The target is a phospholipase A2-like domain-containing protein from Bacillales: MTGRKQIPCLFPGYKWCGPGCSGPGAPINEVDDCCRAHDKCWASGRSKCSCDREFLRCLKPKTNRHGEEGTIAAIIYIYMKIQTDFTCSRFRRRRL

The starting design is a 64-residue minibinder: NNLKKKLRLKKRLERRLKKKAKKHPIGGAMLSIALIANFDAMMAQGMSEEDAEDFVNIAEKELQ

Predicted starting complex, target first:
Amino acid sequence: MTGRKQIPCLFPGYKWCGPGCSGPGAPINEVDDCCRAHDKCWASGRSKCSCDREFLRCLKPKTNRHGEEGTIAAIIYIYMKIQTDFTCSRFRRRRL
Amino acid sequence: NNLKKKLRLKKRLERRLKKKAKKHPIGGAMLSIALIANFDAMMAQGMSEEDAEDFVNIAEKELQ
């Protein structure tokens, strides 16, 4: 049990972005707010595929921003693109 | 027991992320942290070996 692998939040100052990172507190910027909305969507019991797609839609226009917010948005977007393909792919696989 | 196969998949993902970080050091490092944390969380929730392999395959495709 040495070496804790859990990181409460992925980015300094962010409150809602990352596994195990679910507040509390107000998001520090619009990217963090996208993360908060995604966390709430997952908690609501809606499908993971739908929540992930909604998150991508929130993040995509923010990836063009300069500075830290745009850089973090782009990182999260690539991460979520991978996860969304995975979660939505599992729904399509069931049709077989 | 099944943990060993999932750990080999995790190391495969880590190697691809190191390659990405060579080109984009800051973004690649943060992406690595996020993807590894997600993989670990899914393993803790009981992700199957098949799902683990699917995740790594998808990640490798998107990281190209």

The site is a largely hydrophobic helical surface of the target, formed by Ile75, Ile78, Tyr79, Ile82 and Phe86. It is bordered by the loop residues Leu10 and Phe11 and by the charged Lys81, Asp85, Arg90 and Arg93. The starting binder meets it with helices 2 and 3.

All structures and outcomes here are computed predictions, not measurements, and real binding may differ. Each mutant is compared with the baseline, the best design up to that point.

## Mutant 1: p.Phe55Leu

Phe55, in binder helix 3, rests against the target's Ile82 and Phe86. With leucine there, the design is a poorer predicted binder. It has no reliable placement on the target, so the reason is an inference: leucine is hydrophobic too, but may cover this patch less well than a broad aromatic ring.

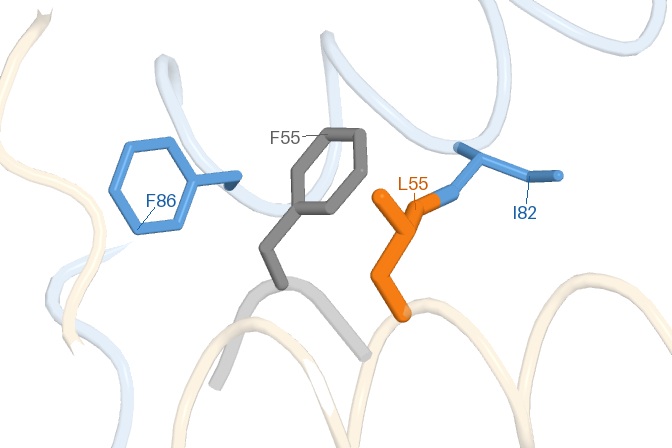
The p.Phe55Leu change, with the old side chain in gray, the new one in orange, and target Ile82 and Phe86 in blue. Each close-up shows one of several predicted models, with close polar atoms joined by dashes; the text goes by what most predictions agree on, which may be fewer bonds.

## Mutant 2: p.Lys20Phe

Lys20 sits in binder helix 1 and makes no lasting contact with the target. Phenylalanine gives a better predicted binder, which becomes the baseline. The ring only grazes target Ile78. It may extend the hydrophobic face or steady the binder's own fold, but so light a contact hardly explains the gain.

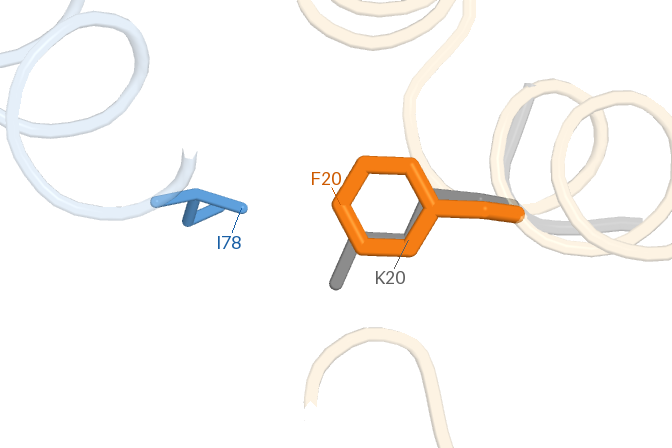
The p.Lys20Phe change near target Ile78, with the old binder overlaid on the new pose.

## Mutant 3: p.Leu7Lys

Leu7, also in binder helix 1, has no consistent partner on the target. Swapping in lysine leaves predicted binding about the same, and the baseline stays. Lysine finds no partner either, which probably explains why the added charge matters so little.

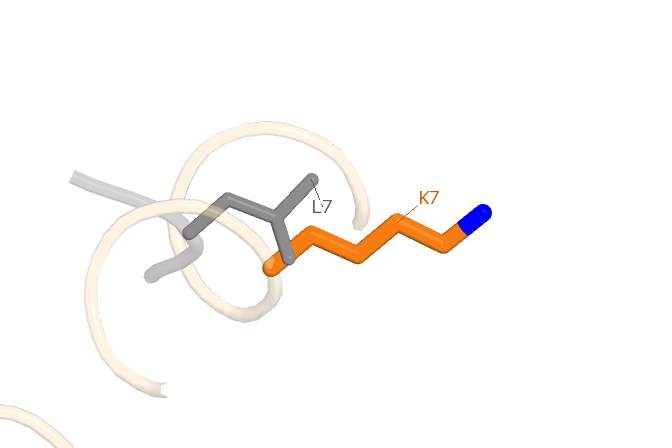
The p.Leu7Lys change, with no target residue near enough to draw.

## Mutant 4: p.Asp51Val

Asp51 in binder helix 3 lies against target Phe86 and Arg90, forming a salt bridge with the arginine. The valine mutant is a poorer predicted binder, and its position on the target is uncertain. Valine cannot pair with a positive charge, so losing the bridge is a plausible cause.

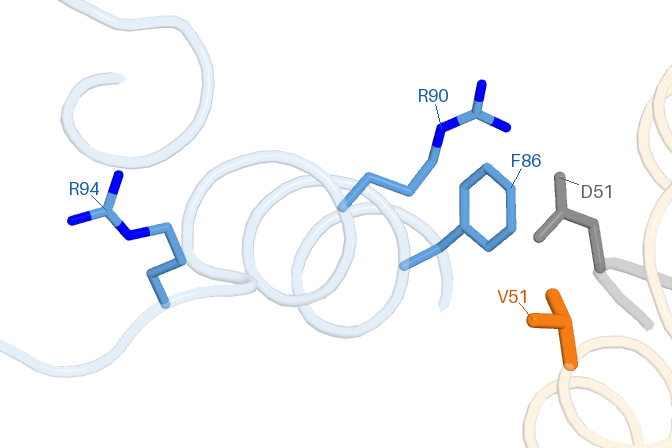
The p.Asp51Val change beside target Phe86, Arg90 and Arg94.

## Mutant 5: p.Asp54Gln

A turn further along the binder, Asp54 touches target Phe86 and forms a salt bridge with Arg93. Glutamine makes a comparable predicted binder and is not kept. It hydrogen bonds to target Ser89 instead. Meanwhile, binder Phe20 settles onto target Ile78, and binder Asp51 loses its packing against Arg90. These gains and losses may cancel, and the Arg93 bridge looks dispensable.

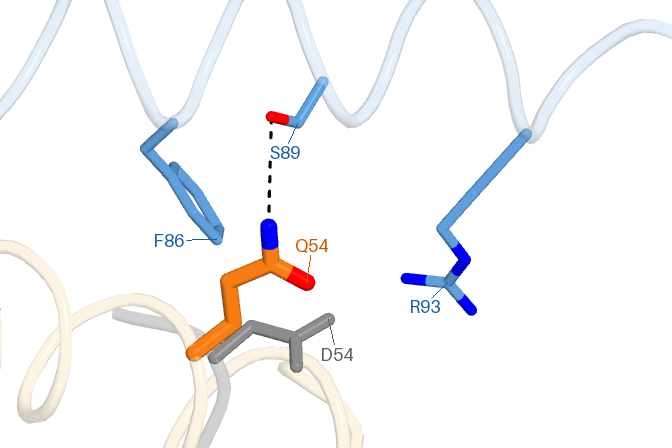
The p.Asp54Gln change with target Phe86, Ser89 and Arg93.

## Mutant 6: p.Leu35Phe

Leu35, in binder helix 2, nestles against target Tyr79 and Ile82. Phenylalanine yields a far poorer predicted binder, with no dependable model of the complex. The likely trouble is shape: a rigid ring in the middle of the interface may hold the helices apart.

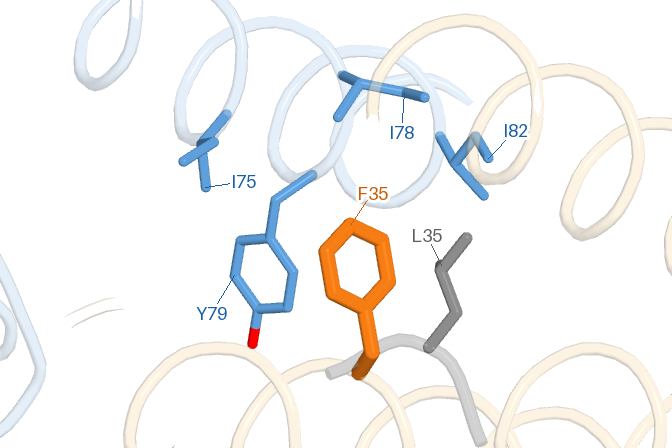
The p.Leu35Phe change among target Ile75, Ile78, Tyr79 and Ile82.

## Mutant 7: p.Phe55Ile

Isoleucine now replaces binder Phe55, the ring against target Ile82 and Phe86. The result is a far poorer predicted binder that cannot be placed with confidence. Like leucine, isoleucine lacks the ring, and its branch next to the backbone may fit this helical position even less well.

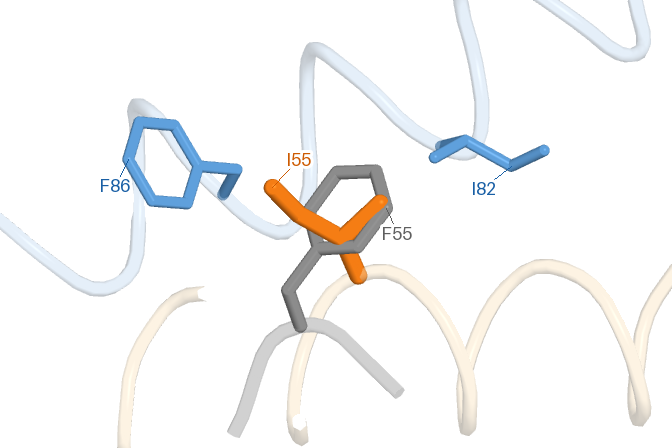
The p.Phe55Ile change facing target Ile82 and Phe86.

## Mutant 8: p.Ala34Leu

In the baseline, Ala34 of binder helix 2 touches target Tyr79. The leucine mutant is a better predicted binder and is carried forward. Leucine keeps that contact and reaches target Leu10 and Pro19, although binder Asp51 loses its packing against Arg90. The longer side chain probably buries hydrophobic surface that alanine leaves open.

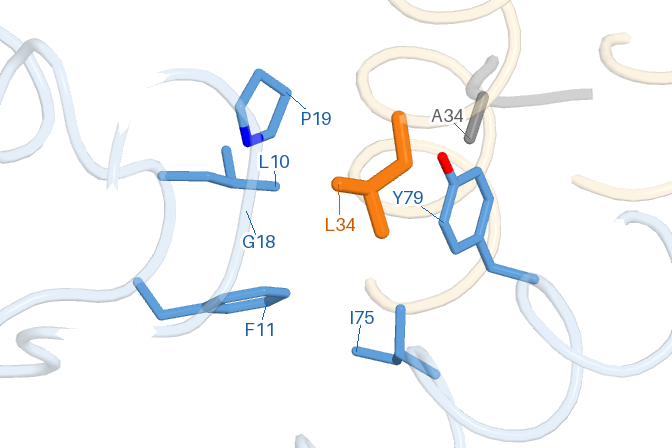
The p.Ala34Leu change amid target residues including Leu10, Pro19 and Tyr79.

## Mutant 9: p.Leu35Tyr

Binder Leu35, seated against target Tyr79 and Ile82, becomes tyrosine. This is a much poorer predicted binder, with no trustworthy pose. Both rings tried here fare badly, suggesting limited room, and tyrosine may also bury a hydroxyl without a partner.

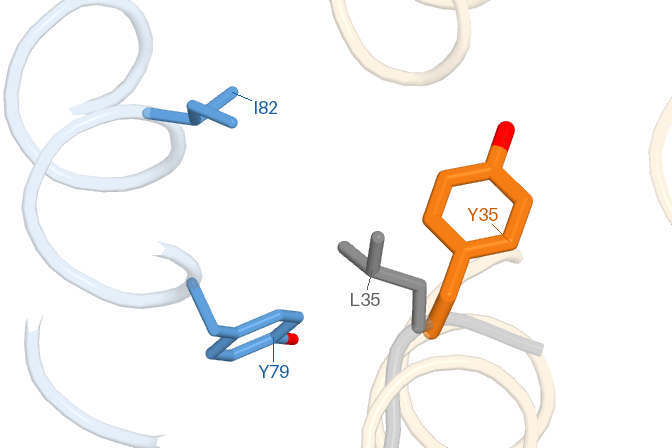
The p.Leu35Tyr change next to target Tyr79 and Ile82.

## Mutant 10: p.Phe55Tyr

This change adds a hydroxyl to binder Phe55, which contacts target Ile82 and Phe86. Predicted binding is essentially unchanged, so the baseline keeps phenylalanine. Tyrosine preserves the packing and adds a hydrogen bond to target Gln83, while binder Met30 loses touch with target Leu10. The ring seems to be what matters, and the new bond may only repay the cost of taking the hydroxyl out of water.

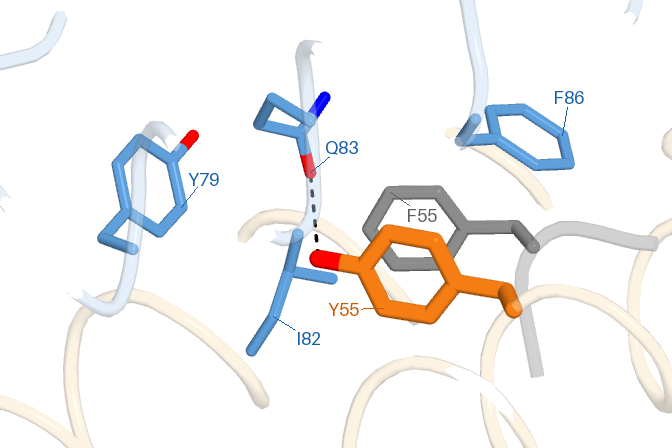
The p.Phe55Tyr change with target Tyr79, Ile82, Gln83 and Phe86.

## Mutant 11: p.Gly27Glu

Gly27, early in binder helix 2, just brushes target Ile75. Glutamate produces a far better predicted binder and joins the baseline. It lies against target Thr71 and Ile75, while binder Ile26 gains contact with Thr71 and binder Leu31 with Ile75. No salt bridge appears, so the benefit probably comes from added packing and a firmer helix, since glycine favors helices much less than glutamate does.

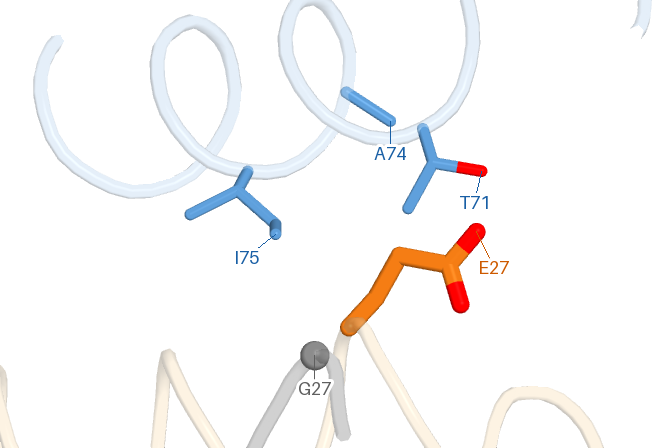
The p.Gly27Glu change beside target Thr71, Ala74 and Ile75.

## Mutant 12: p.Glu62Phe

Glu62, late in binder helix 3, contacts target Lys81 and Ile82. It forms a salt bridge with Lys81 but also sits near the target's negative Asp85. Phenylalanine makes a far poorer predicted binder. The ring touches Lys81, Ile82 and Asp85, but the bridge is gone, and binder Ile26 and Glu27 lose target Thr71. The charge pair appears to be worth more than relief from the nearby repulsion.

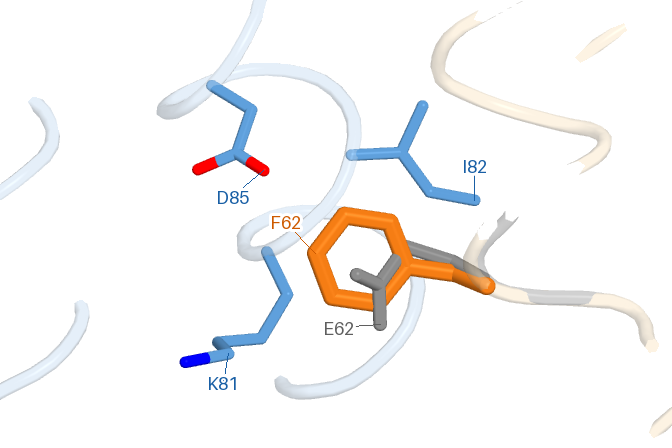
The p.Glu62Phe change near target Lys81, Ile82 and Asp85, with the old binder overlaid on the new pose.

## Mutant 13: p.Leu34Pro

In the current baseline, binder Leu34 keeps steady contact only with target Tyr79. With proline, the design is a much poorer predicted binder. The Tyr79 contact survives, though binder Ile26 parts from target Thr71. Proline lacks the backbone hydrogen needed for helical hydrogen bonding, so it likely distorts helix 2.

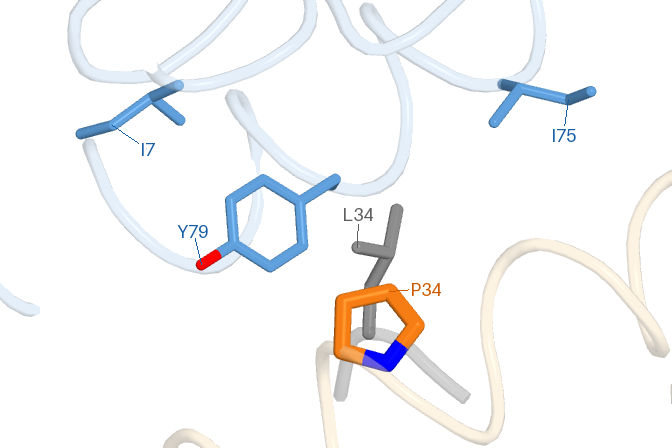
The p.Leu34Pro change with target Ile7, Ile75 and Tyr79.

## Mutant 14: p.Phe55Ile

Binder Phe55 still meets target Ile82 and Phe86, and isoleucine is tried with Leu34 and Glu27 now in the binder. Again it gives a far poorer predicted binder with no reliable placement. The gains in helix 2 apparently cannot make up for the missing ring.

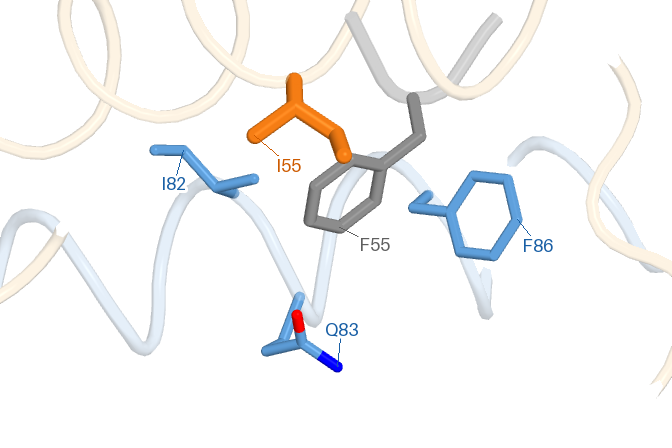
The p.Phe55Ile change by target Ile82, Gln83 and Phe86, with the mutant overlaid on the earlier design's pose.

## Mutant 15: p.Glu62Asp

This change shortens binder Glu62, which pairs with target Lys81 and leans on Ile82, while keeping its charge. The mutant is a poorer predicted binder. Aspartate retains the salt bridge, the Ile82 contact and the closeness to target Asp85, but no longer packs against Lys81. Binder Ile26 and Asp54 also lose target Thr71 and Phe86, respectively. Reach seems to matter along with charge.

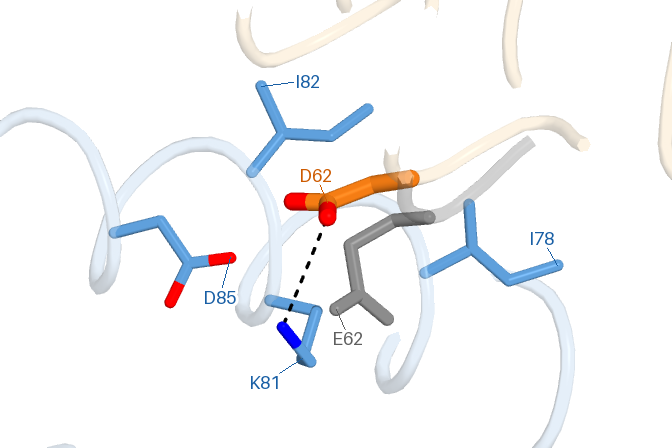
The p.Glu62Asp change among target Ile78, Lys81, Ile82 and Asp85.

## Mutant 16: p.Asp54Trp

Binder Asp54, now touching only target Phe86, becomes tryptophan. A far poorer predicted binder results. Tryptophan contacts target Phe86 and Ser89, and binder Asn38 gains a hydrogen bond to target Tyr79, while binder Ile26 loses Thr71. These contacts do not explain so large a drop. Since glutamine is tolerated, bulk is a likelier cause than lost charge.

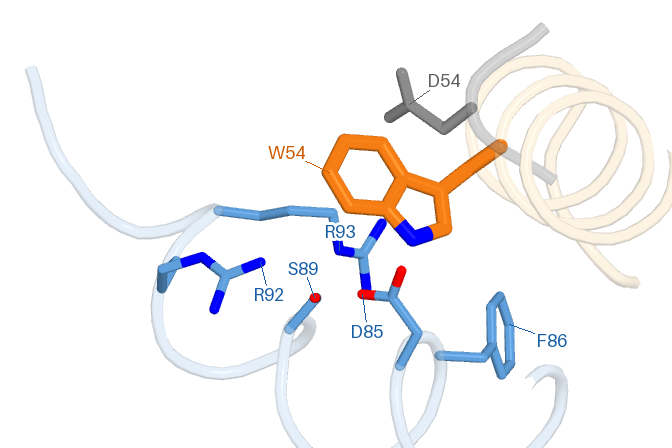
The p.Asp54Trp change amid target residues including Phe86, Ser89 and Arg93.

## Mutant 17: p.Phe20Ser

Phe20 in binder helix 1 now rests on target Ile78. Serine in its place gives a poorer predicted binder and makes no lasting target contact. Binder Ile26 and Leu31 lose target Thr71 and Ile75, while binder Ile33, Leu34 and Asn38 pick up target Leu10, Phe11 and Tyr79, respectively. With both serine and lysine trailing phenylalanine, a large hydrophobic side chain seems to suit this position.

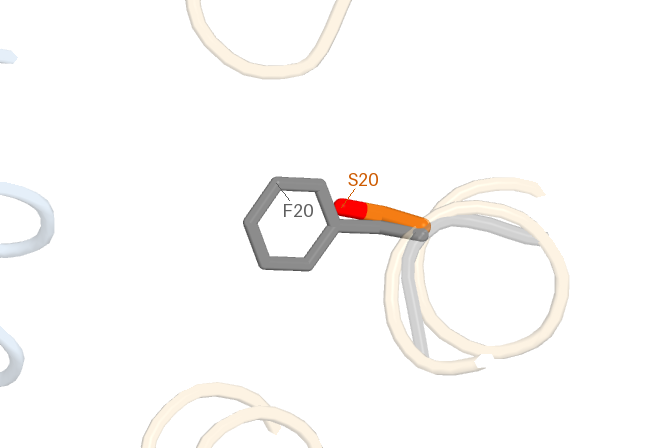
The p.Phe20Ser change, with the old binder overlaid on the new pose and no target residue near enough to draw.

## Mutant 18: p.Leu34Met

Methionine replaces binder Leu34, which lies against target Tyr79. It makes about as good a predicted binder, and leucine stays. Methionine touches target Ile75 as well as Tyr79, suggesting that either sizeable, helix-friendly hydrophobic residue can serve here.

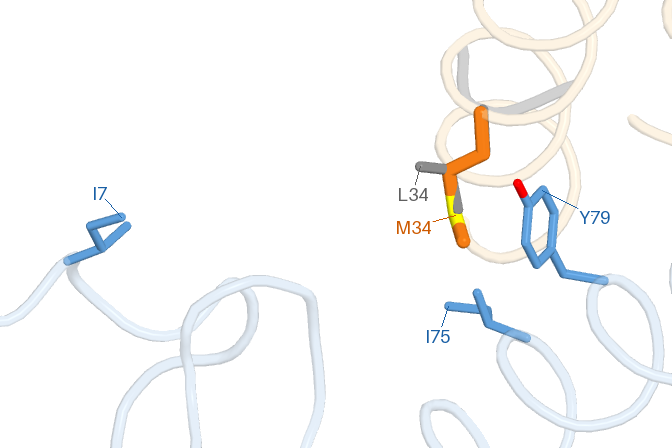
The p.Leu34Met change with target Ile7, Ile75 and Tyr79.

## What this target wants

The best design carries p.Lys20Phe + p.Gly27Glu + p.Ala34Leu. It is a far better predicted binder than the start, with a confidently modelled interface.

Its sequence is: NNLKKKLRLKKRLERRLKKFAKKHPIEGAMLSILLIANFDAMMAQGMSEEDAEDFVNIAEKELQ

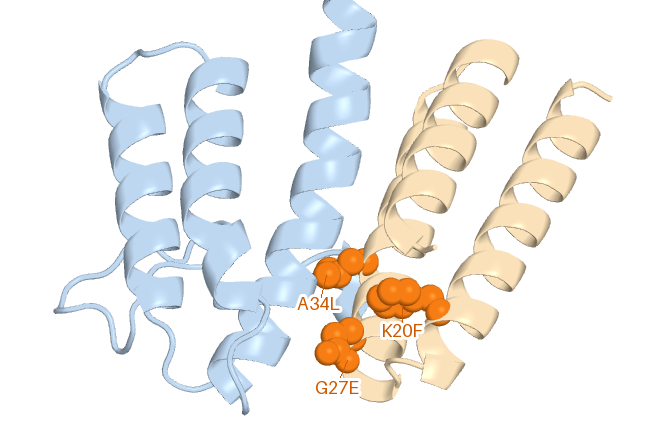
The final complex, with the target in pale blue, the binder in pale orange, and the side chains that differ from the start as orange spheres.

The predictions favor a closely fitted hydrophobic face over the target's Ile75, Ile78, Tyr79, Ile82 and Phe86. At its center, the binder does best with leucine at position 35 and an aromatic ring, phenylalanine or tyrosine, at 55. Leucine or methionine at 34 and phenylalanine at 20 extend that face. Binder Met30, Leu31, Met42, Ile58 and Ala59 also pack there, and Asn38 hydrogen bonds to target Gln83, though none of these is tested by a change.

Around the edge, the predictions favor glutamate at binder position 27 against target Thr71 and Ile75, aspartate at 51 facing target Arg90, and the full reach of glutamate at 62 facing target Lys81. Binder position 54 accepts aspartate or glutamine.

They disfavor rings at binder positions 35 and 62, leucine or isoleucine at 55, valine at 51, tryptophan at 54, and the poor helix formers glycine at 27 and proline at 34. On this surface, added hydrophobicity is expected to help only where the shape fits and the salt bridges to target Lys81 and Arg90 are preserved.